# Side-chain recognition in a nanobody designed against a streptococcal GTP cyclohydrolase

The target is a Streptococcus GTP cyclohydrolase, possibly a single domain of it.

Target sequence: MAFQKTKGRYASFGIATSLPPELIDTFWEIIDHYLKGVFPLNSILTFKIIKNNNYLSYEYFDRKAGTRIVFDYKARFDPFYPETVYIVDNSGIETILLPHELN

Starting nanobody: QVQLQESGGGLVQAGSSLRLACAATGSVSSLSLMGWYRQAPGKQRGMVAIILEAGSTHYADSVKGRFTISRDNAKNTVYLQMNSLKPEDTATYYCHALEGSGYRIPLGAEEYWGQGTQVTVSS

Residues are numbered sequentially along each chain, not by an antibody scheme. All structures and binding changes are computed, not measured.

The nanobody lays CDR3 along a target strand, where binder Tyr103, Ile105 and Leu107 form backbone hydrogen bonds with Val70 and Asp72. Binder Arg104 makes a salt bridge to Asp72, while Leu98, Ile105 and Leu107 rest against Tyr34 of a target helix. From CDR2, Ile50 and His58 meet the target loop carrying Val38 and Phe39. Each mutant is compared with its parent, the best design up to that point.

1. Relative to the starting design, H58Y/A109G probably binds far better. In CDR2, Tyr58 covers target Phe39 and Thr67 as histidine did, and CDR3 position 109 still only grazes target Tyr34. The larger ring may pack more fully, but the unchanged contacts leave the gain unexplained. This mutant becomes the parent.

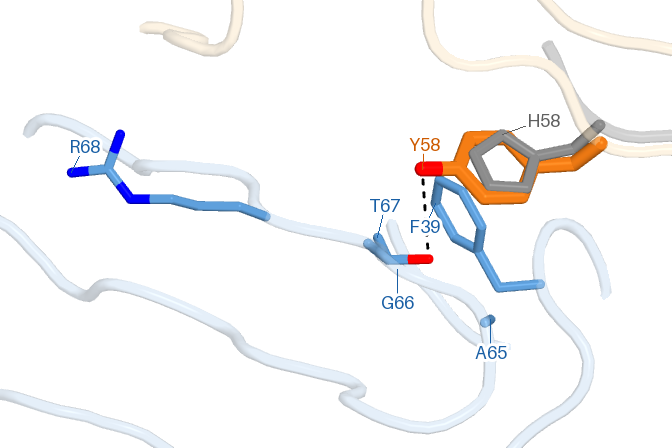
H58Y beside target Phe39 and Thr67, with the old side chain gray, the new one orange and target residues blue. In every panel, a dashed line is a polar contact in that particular model; a bond that most other predictions lack is treated as absent in the text.

2. For L98R/R104Y, the prediction is far worse than for the parent. Binder Arg98 stays against target Tyr34 and adds a hydrogen bond to the His33 backbone. Binder Tyr104 still touches Val70 but gives up the Asp72 salt bridge and a hydrogen bond to Ser57. Losing that charge pair is a plausible cost.

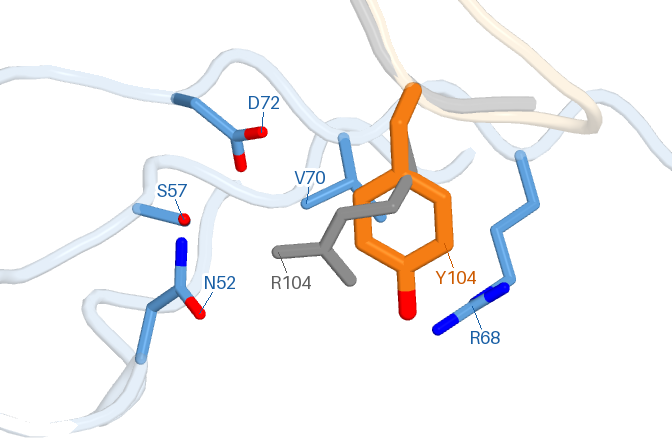
R104Y with target Ser57, Val70 and Asp72.

3. As a result of L52G/Y103P/R104Y/P106A, predicted affinity falls steeply. The mutant cannot be placed reliably, so its contacts are unknown. Proline lacks an amide hydrogen and could disrupt the pairing of binder position 103 with target Val70, while tyrosine again removes the charge facing Asp72.

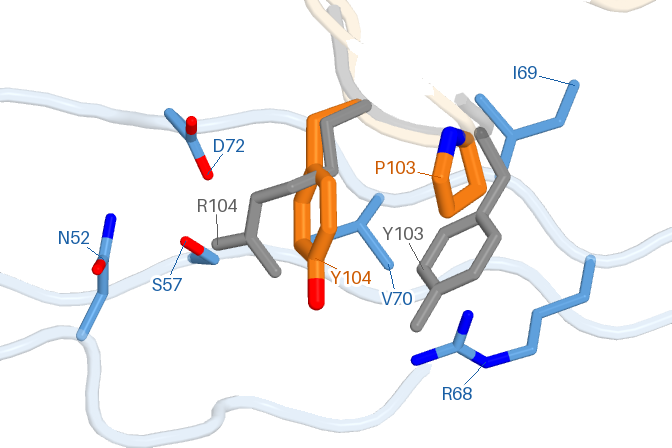
R104Y and Y103P with target Arg68, Val70 and Asp72.

4. Y103F/G108S is likely a poorer binder than the parent. Without the hydroxyl, binder Phe103 still lies on target Arg68 and Val70 but loses the hydrogen bond to Arg68. Ser108 lacks the backbone hydrogen bond that glycine made to target Tyr34. The two effects cannot be separated.

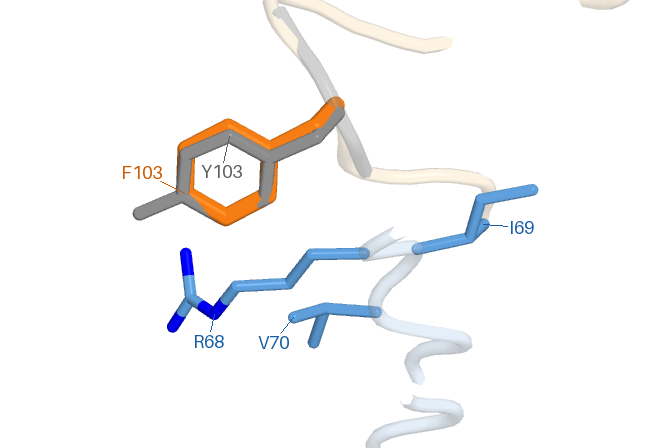
Y103F with target Arg68 and Val70.

5. Introduced into the parent, I50M/L52V/L98M/Y103D severely compromises modelled affinity. Binder Asp103 trades ring packing for a salt bridge with target Arg68. Met50 leaves target Phe39 and only brushes Val38, Val52 remains marginal, and Met98 keeps the Tyr34 contact. The new charge pair apparently does not offset the accompanying changes.

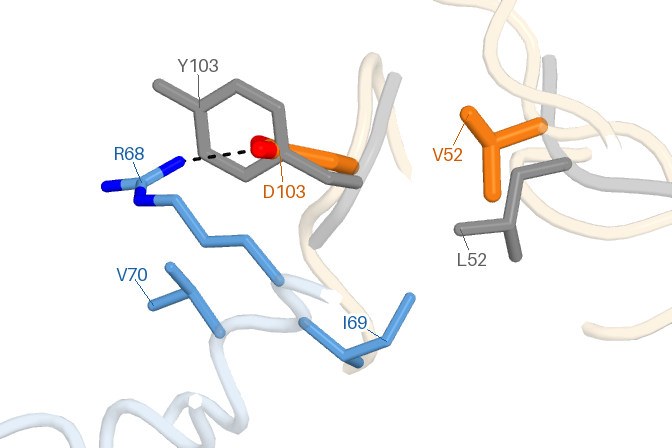
Y103D and L52V with target Arg68, Ile69 and Val70.

6. With S56I/L98I/Y103F/L107F applied, binding is expected to drop sharply. Binder Ile56 gains target Thr67, Ile98 retains Tyr34, and Phe103 again loses its bond to Arg68. Binder Leu107 sat among target Ile30, Tyr34, Phe71 and Tyr73; phenylalanine leaves Phe71 and reaches Thr26 and Glu29, suggesting that the ring is too bulky to seat as leucine does.

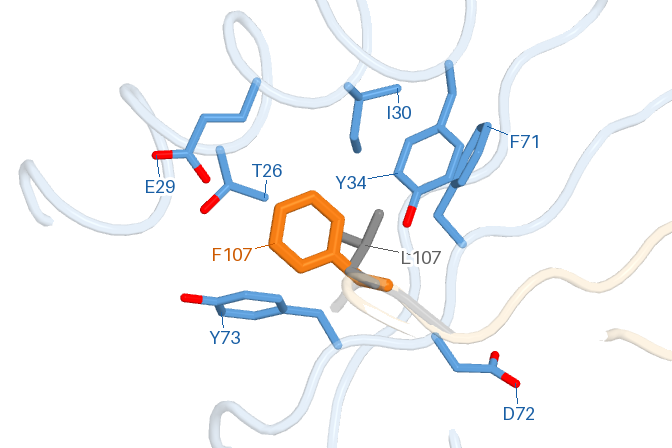
L107F with target Thr26, Glu29, Ile30, Tyr34, Phe71 and Tyr73.

7. Relative to the parent, L107F/G108Y probably binds far worse. Binder Phe107 shifts away from target Phe71 as before. Tyr108 keeps the backbone bond to target Tyr34 and adds a hydrogen bond to Glu29. The recurrence casts suspicion on Phe107, although it never appears alone.

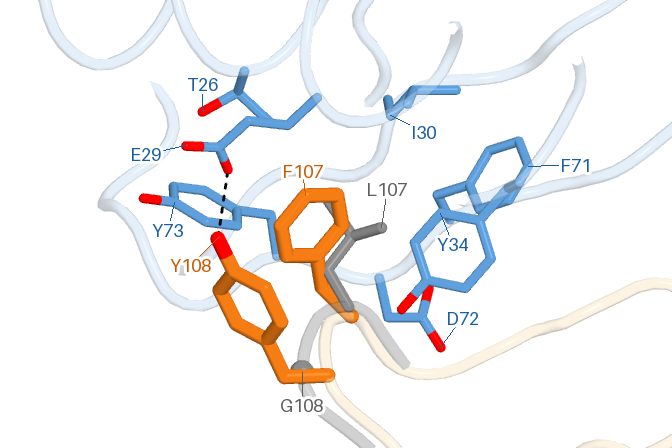
L107F and G108Y with target Glu29, Tyr34 and Phe71.

8. The comparison of I50M/G109M with the parent predicts far weaker binding. In the parent, binder Ile50 rests on target Phe39 and Gly109 skims Tyr34. No dependable arrangement emerges for the mutant, so contacts cannot explain the loss, though Met50 also fitted loosely in mutant 5.

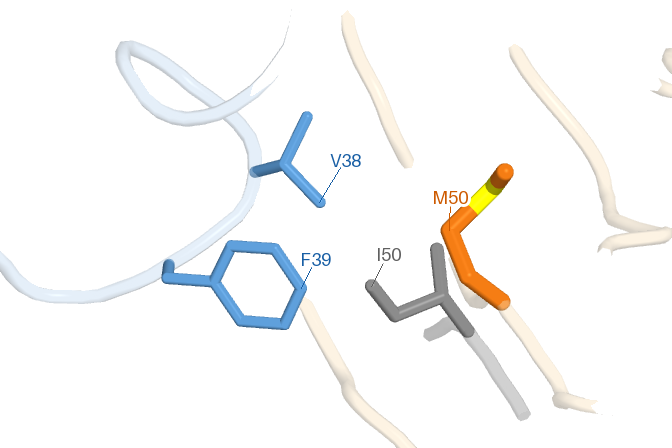
I50M with target Val38 and Phe39.

9. With L52N/I105V, computed affinity decreases greatly. Binder Asn52 loses leucine's faint contact with target Arg68 and Ile69. Val105, one carbon shorter than isoleucine, preserves the backbone pairing and touches Tyr34 and Phe71 but no longer reaches Ile69. Both substitutions withdraw nonpolar surface from target Ile69, which may account for the decline.

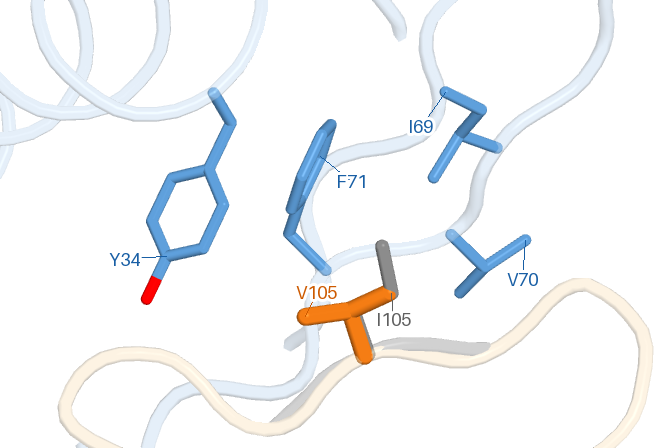
I105V with target Tyr34, Ile69 and Phe71.

10. L52F/P106T is likely a better binder than the parent. Binder Phe52 packs against target Ile69, which leucine scarcely reached, while Thr106 is as peripheral as proline was. Binder Leu107 adds contacts with target Tyr58 and Asp72. Fuller nonpolar packing may underlie the gain, which comes despite loss of the bond from binder Gly108 to Tyr34. Both substitutions are carried forward.

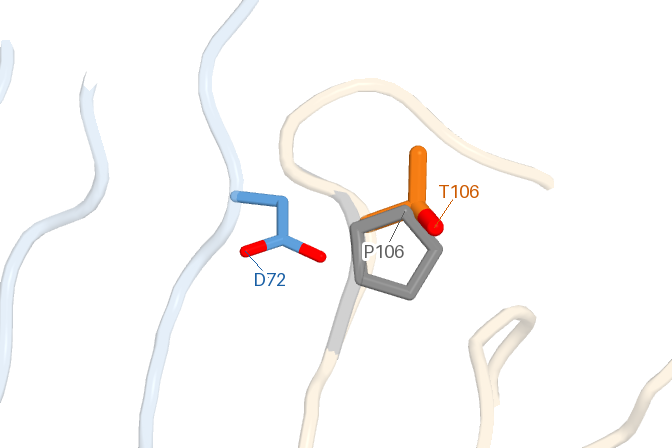
P106T beside target Asp72.

11. In this new parent, Y103N/E111D leaves predicted affinity about the same. Binder Asn103 gives up the ring's packing on target Arg68 and Val70 but keeps the backbone bond to Val70. Asp111 hydrogen-bonds to target His33, as glutamate did. The ring thus seems dispensable here, unless Asp111 compensates. The parent is retained.

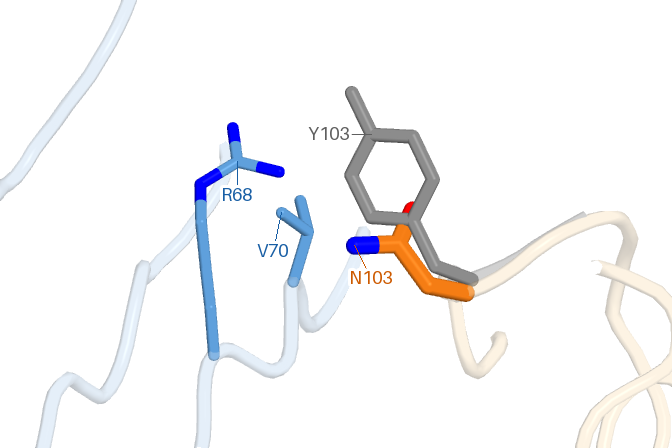
Y103N with target Arg68 and Val70.

12. If L33R/Y58L/G109A/E111D is applied, binding is expected to go up. In CDR1, Arg33 reaches the target as leucine did not, bonding to the Tyr34 backbone and lying against Val38. Binder Leu58 exchanges target Thr67 for Val38 while keeping Phe39, and binder Ile50 and Phe52 gain contacts on the same loop. Asp111 both bonds to and packs against target His33; the restored Ala109 only grazes Tyr34. Closer enclosure of the nonpolar loop is a reasonable explanation. This mutant becomes the parent.

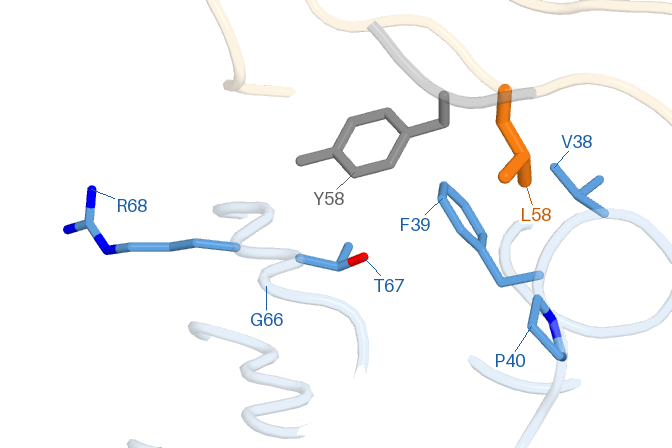
Y58L with target Val38, Phe39 and Thr67.

13. Against that parent, L58K/T106H/A109L/D111N probably binds far worse. Binder Lys58 loses target Phe39 and only skims Val38 and Pro40, while Asn111 disengages from His33. His106 gains contact with target Asp72, and Leu109 stays peripheral. A charge on the nonpolar loop and the missing His33 bond could both contribute.

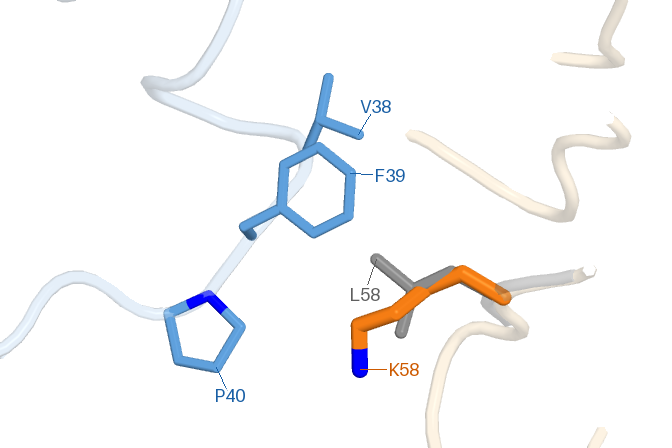
L58K with target Val38, Phe39 and Pro40.

14. For L58V/I105H, the prediction is worse than for the parent. The shorter binder Val58 holds target Phe39 but not Val38. His105 keeps the backbone pairing yet, like valine earlier, misses target Ile69. Both sites appear less well filled.

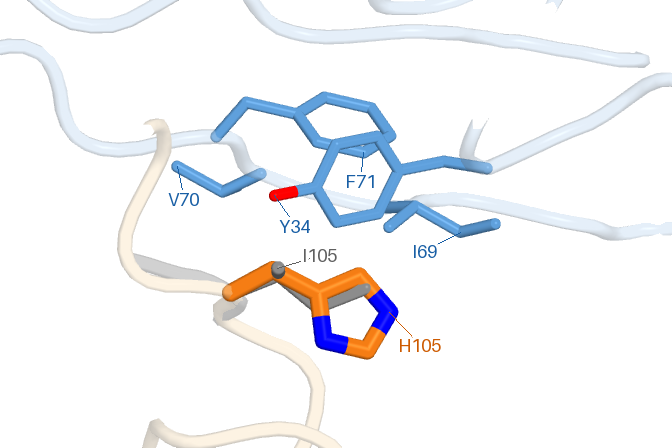
I105H with target Tyr34, Ile69 and Phe71.

15. As a result of R33K/Y103V, modelled affinity falls steeply. Binder Lys33 moves to target Phe39, abandoning Val38 and the Tyr34 backbone. Val103 retains only its backbone bond to target Val70. Binder Met47, Ile50 and Leu58 also lose Val38, although Tyr37 gains it. Since Asn103 was tolerated, this rearrangement may matter more than the missing ring.

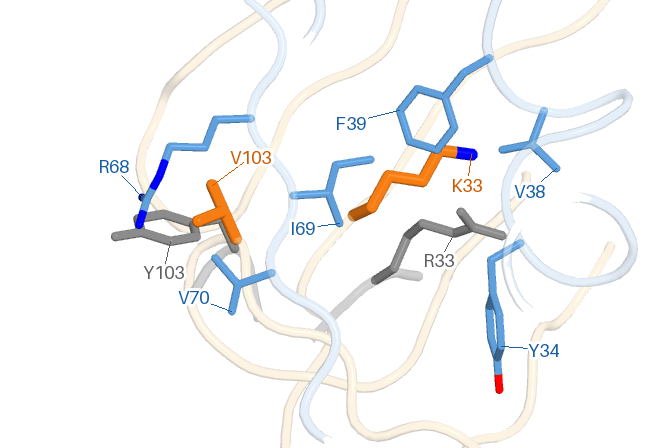
Y103V and R33K with target Tyr34, Val38, Phe39 and Arg68.

16. L98G/Y103V/I105T/D111N is likely a far poorer binder than the parent. Binder Gly98 and Thr105 both lose target Tyr34, and Thr105 also loses Ile69. Val103 keeps only its backbone bond, and Asn111 bonds to the target His33 backbone. The strand pairing survives, so stripped side-chain packing is the likelier cause.

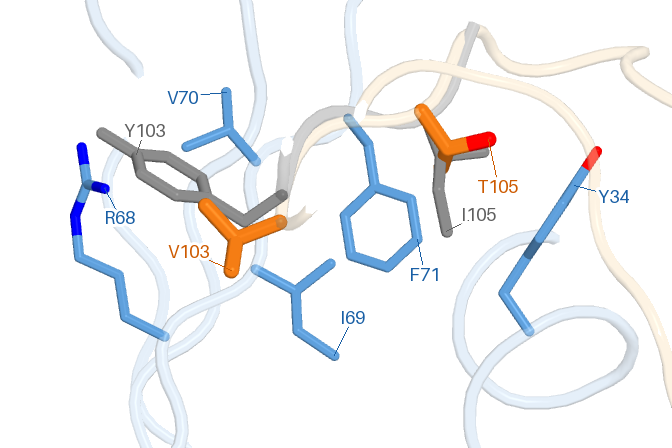
I105T and Y103V with target Tyr34, Ile69, Val70 and Phe71.

17. Introduced into the parent, Y103G/T106D/L107Q/D111G severely compromises predicted affinity. Binder Gly103 loses the backbone bond to target Val70, Asp106 puts a like charge near Asp72, and Gly111 releases His33. Polar Gln107 bonds to the target Lys74 backbone but keeps only Tyr73 of leucine's nonpolar partners. Any of these could be costly.

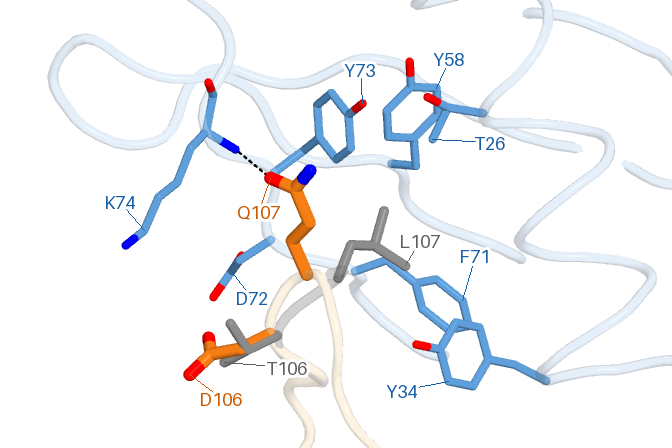
L107Q and T106D with target Tyr34, Phe71, Asp72, Tyr73 and Lys74.

The best design overall is mutant 12, which differs from the start by L33R/L52F/H58L/P106T/E111D. It is predicted to bind far better than the start, with a confidently modelled interface.

Final nanobody: QVQLQESGGGLVQAGSSLRLACAATGSVSSLSRMGWYRQAPGKQRGMVAIIFEAGSTLYADSVKGRFTISRDNAKNTVYLQMNSLKPEDTATYYCHALEGSGYRITLGAEDYWGQGTQVTVSS

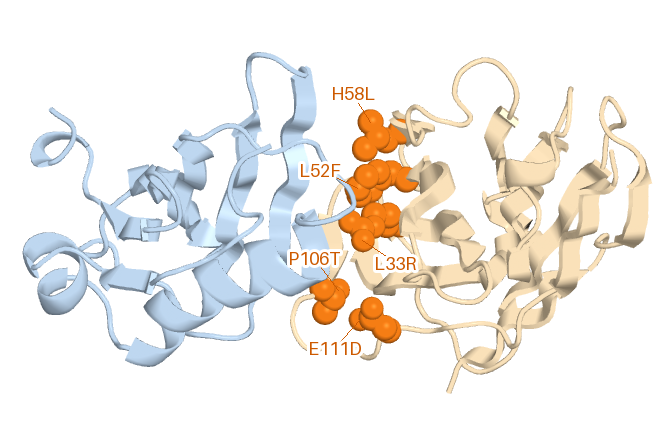
The final complex, with the target pale blue, the binder pale orange and side chains that differ from the start as orange spheres.

Because every mutant combines substitutions, the preferences of individual positions are inferences. The predictions favor a CDR3 whose backbone pairs with target Val70 and Asp72 through positions 103, 105 and 107. Along it they favor Arg104 opposite Asp72, Ile105 spanning target Tyr34, Ile69 and Phe71, and Leu107 in the nonpolar pocket between helix and strand. Binder position 103 accepts tyrosine or, apparently, asparagine. Against the target helix, Leu98 covers Tyr34 and an acidic residue at 111 engages His33.

Around the target's Val38 and Phe39 loop, the predictions favor nonpolar side chains at binder positions 47, 50, 52 and 58, with Phe52 also reaching target Ile69 and Arg33 bonding to the Tyr34 backbone. They disfavor proline or glycine at binder position 103, loss of the charge at 104, smaller or polar residues at 105, aspartate at 106, phenylalanine or glutamine at 107, methionine at 50 and lysine at 58. New polar bonds do not appear to repay lost nonpolar fit.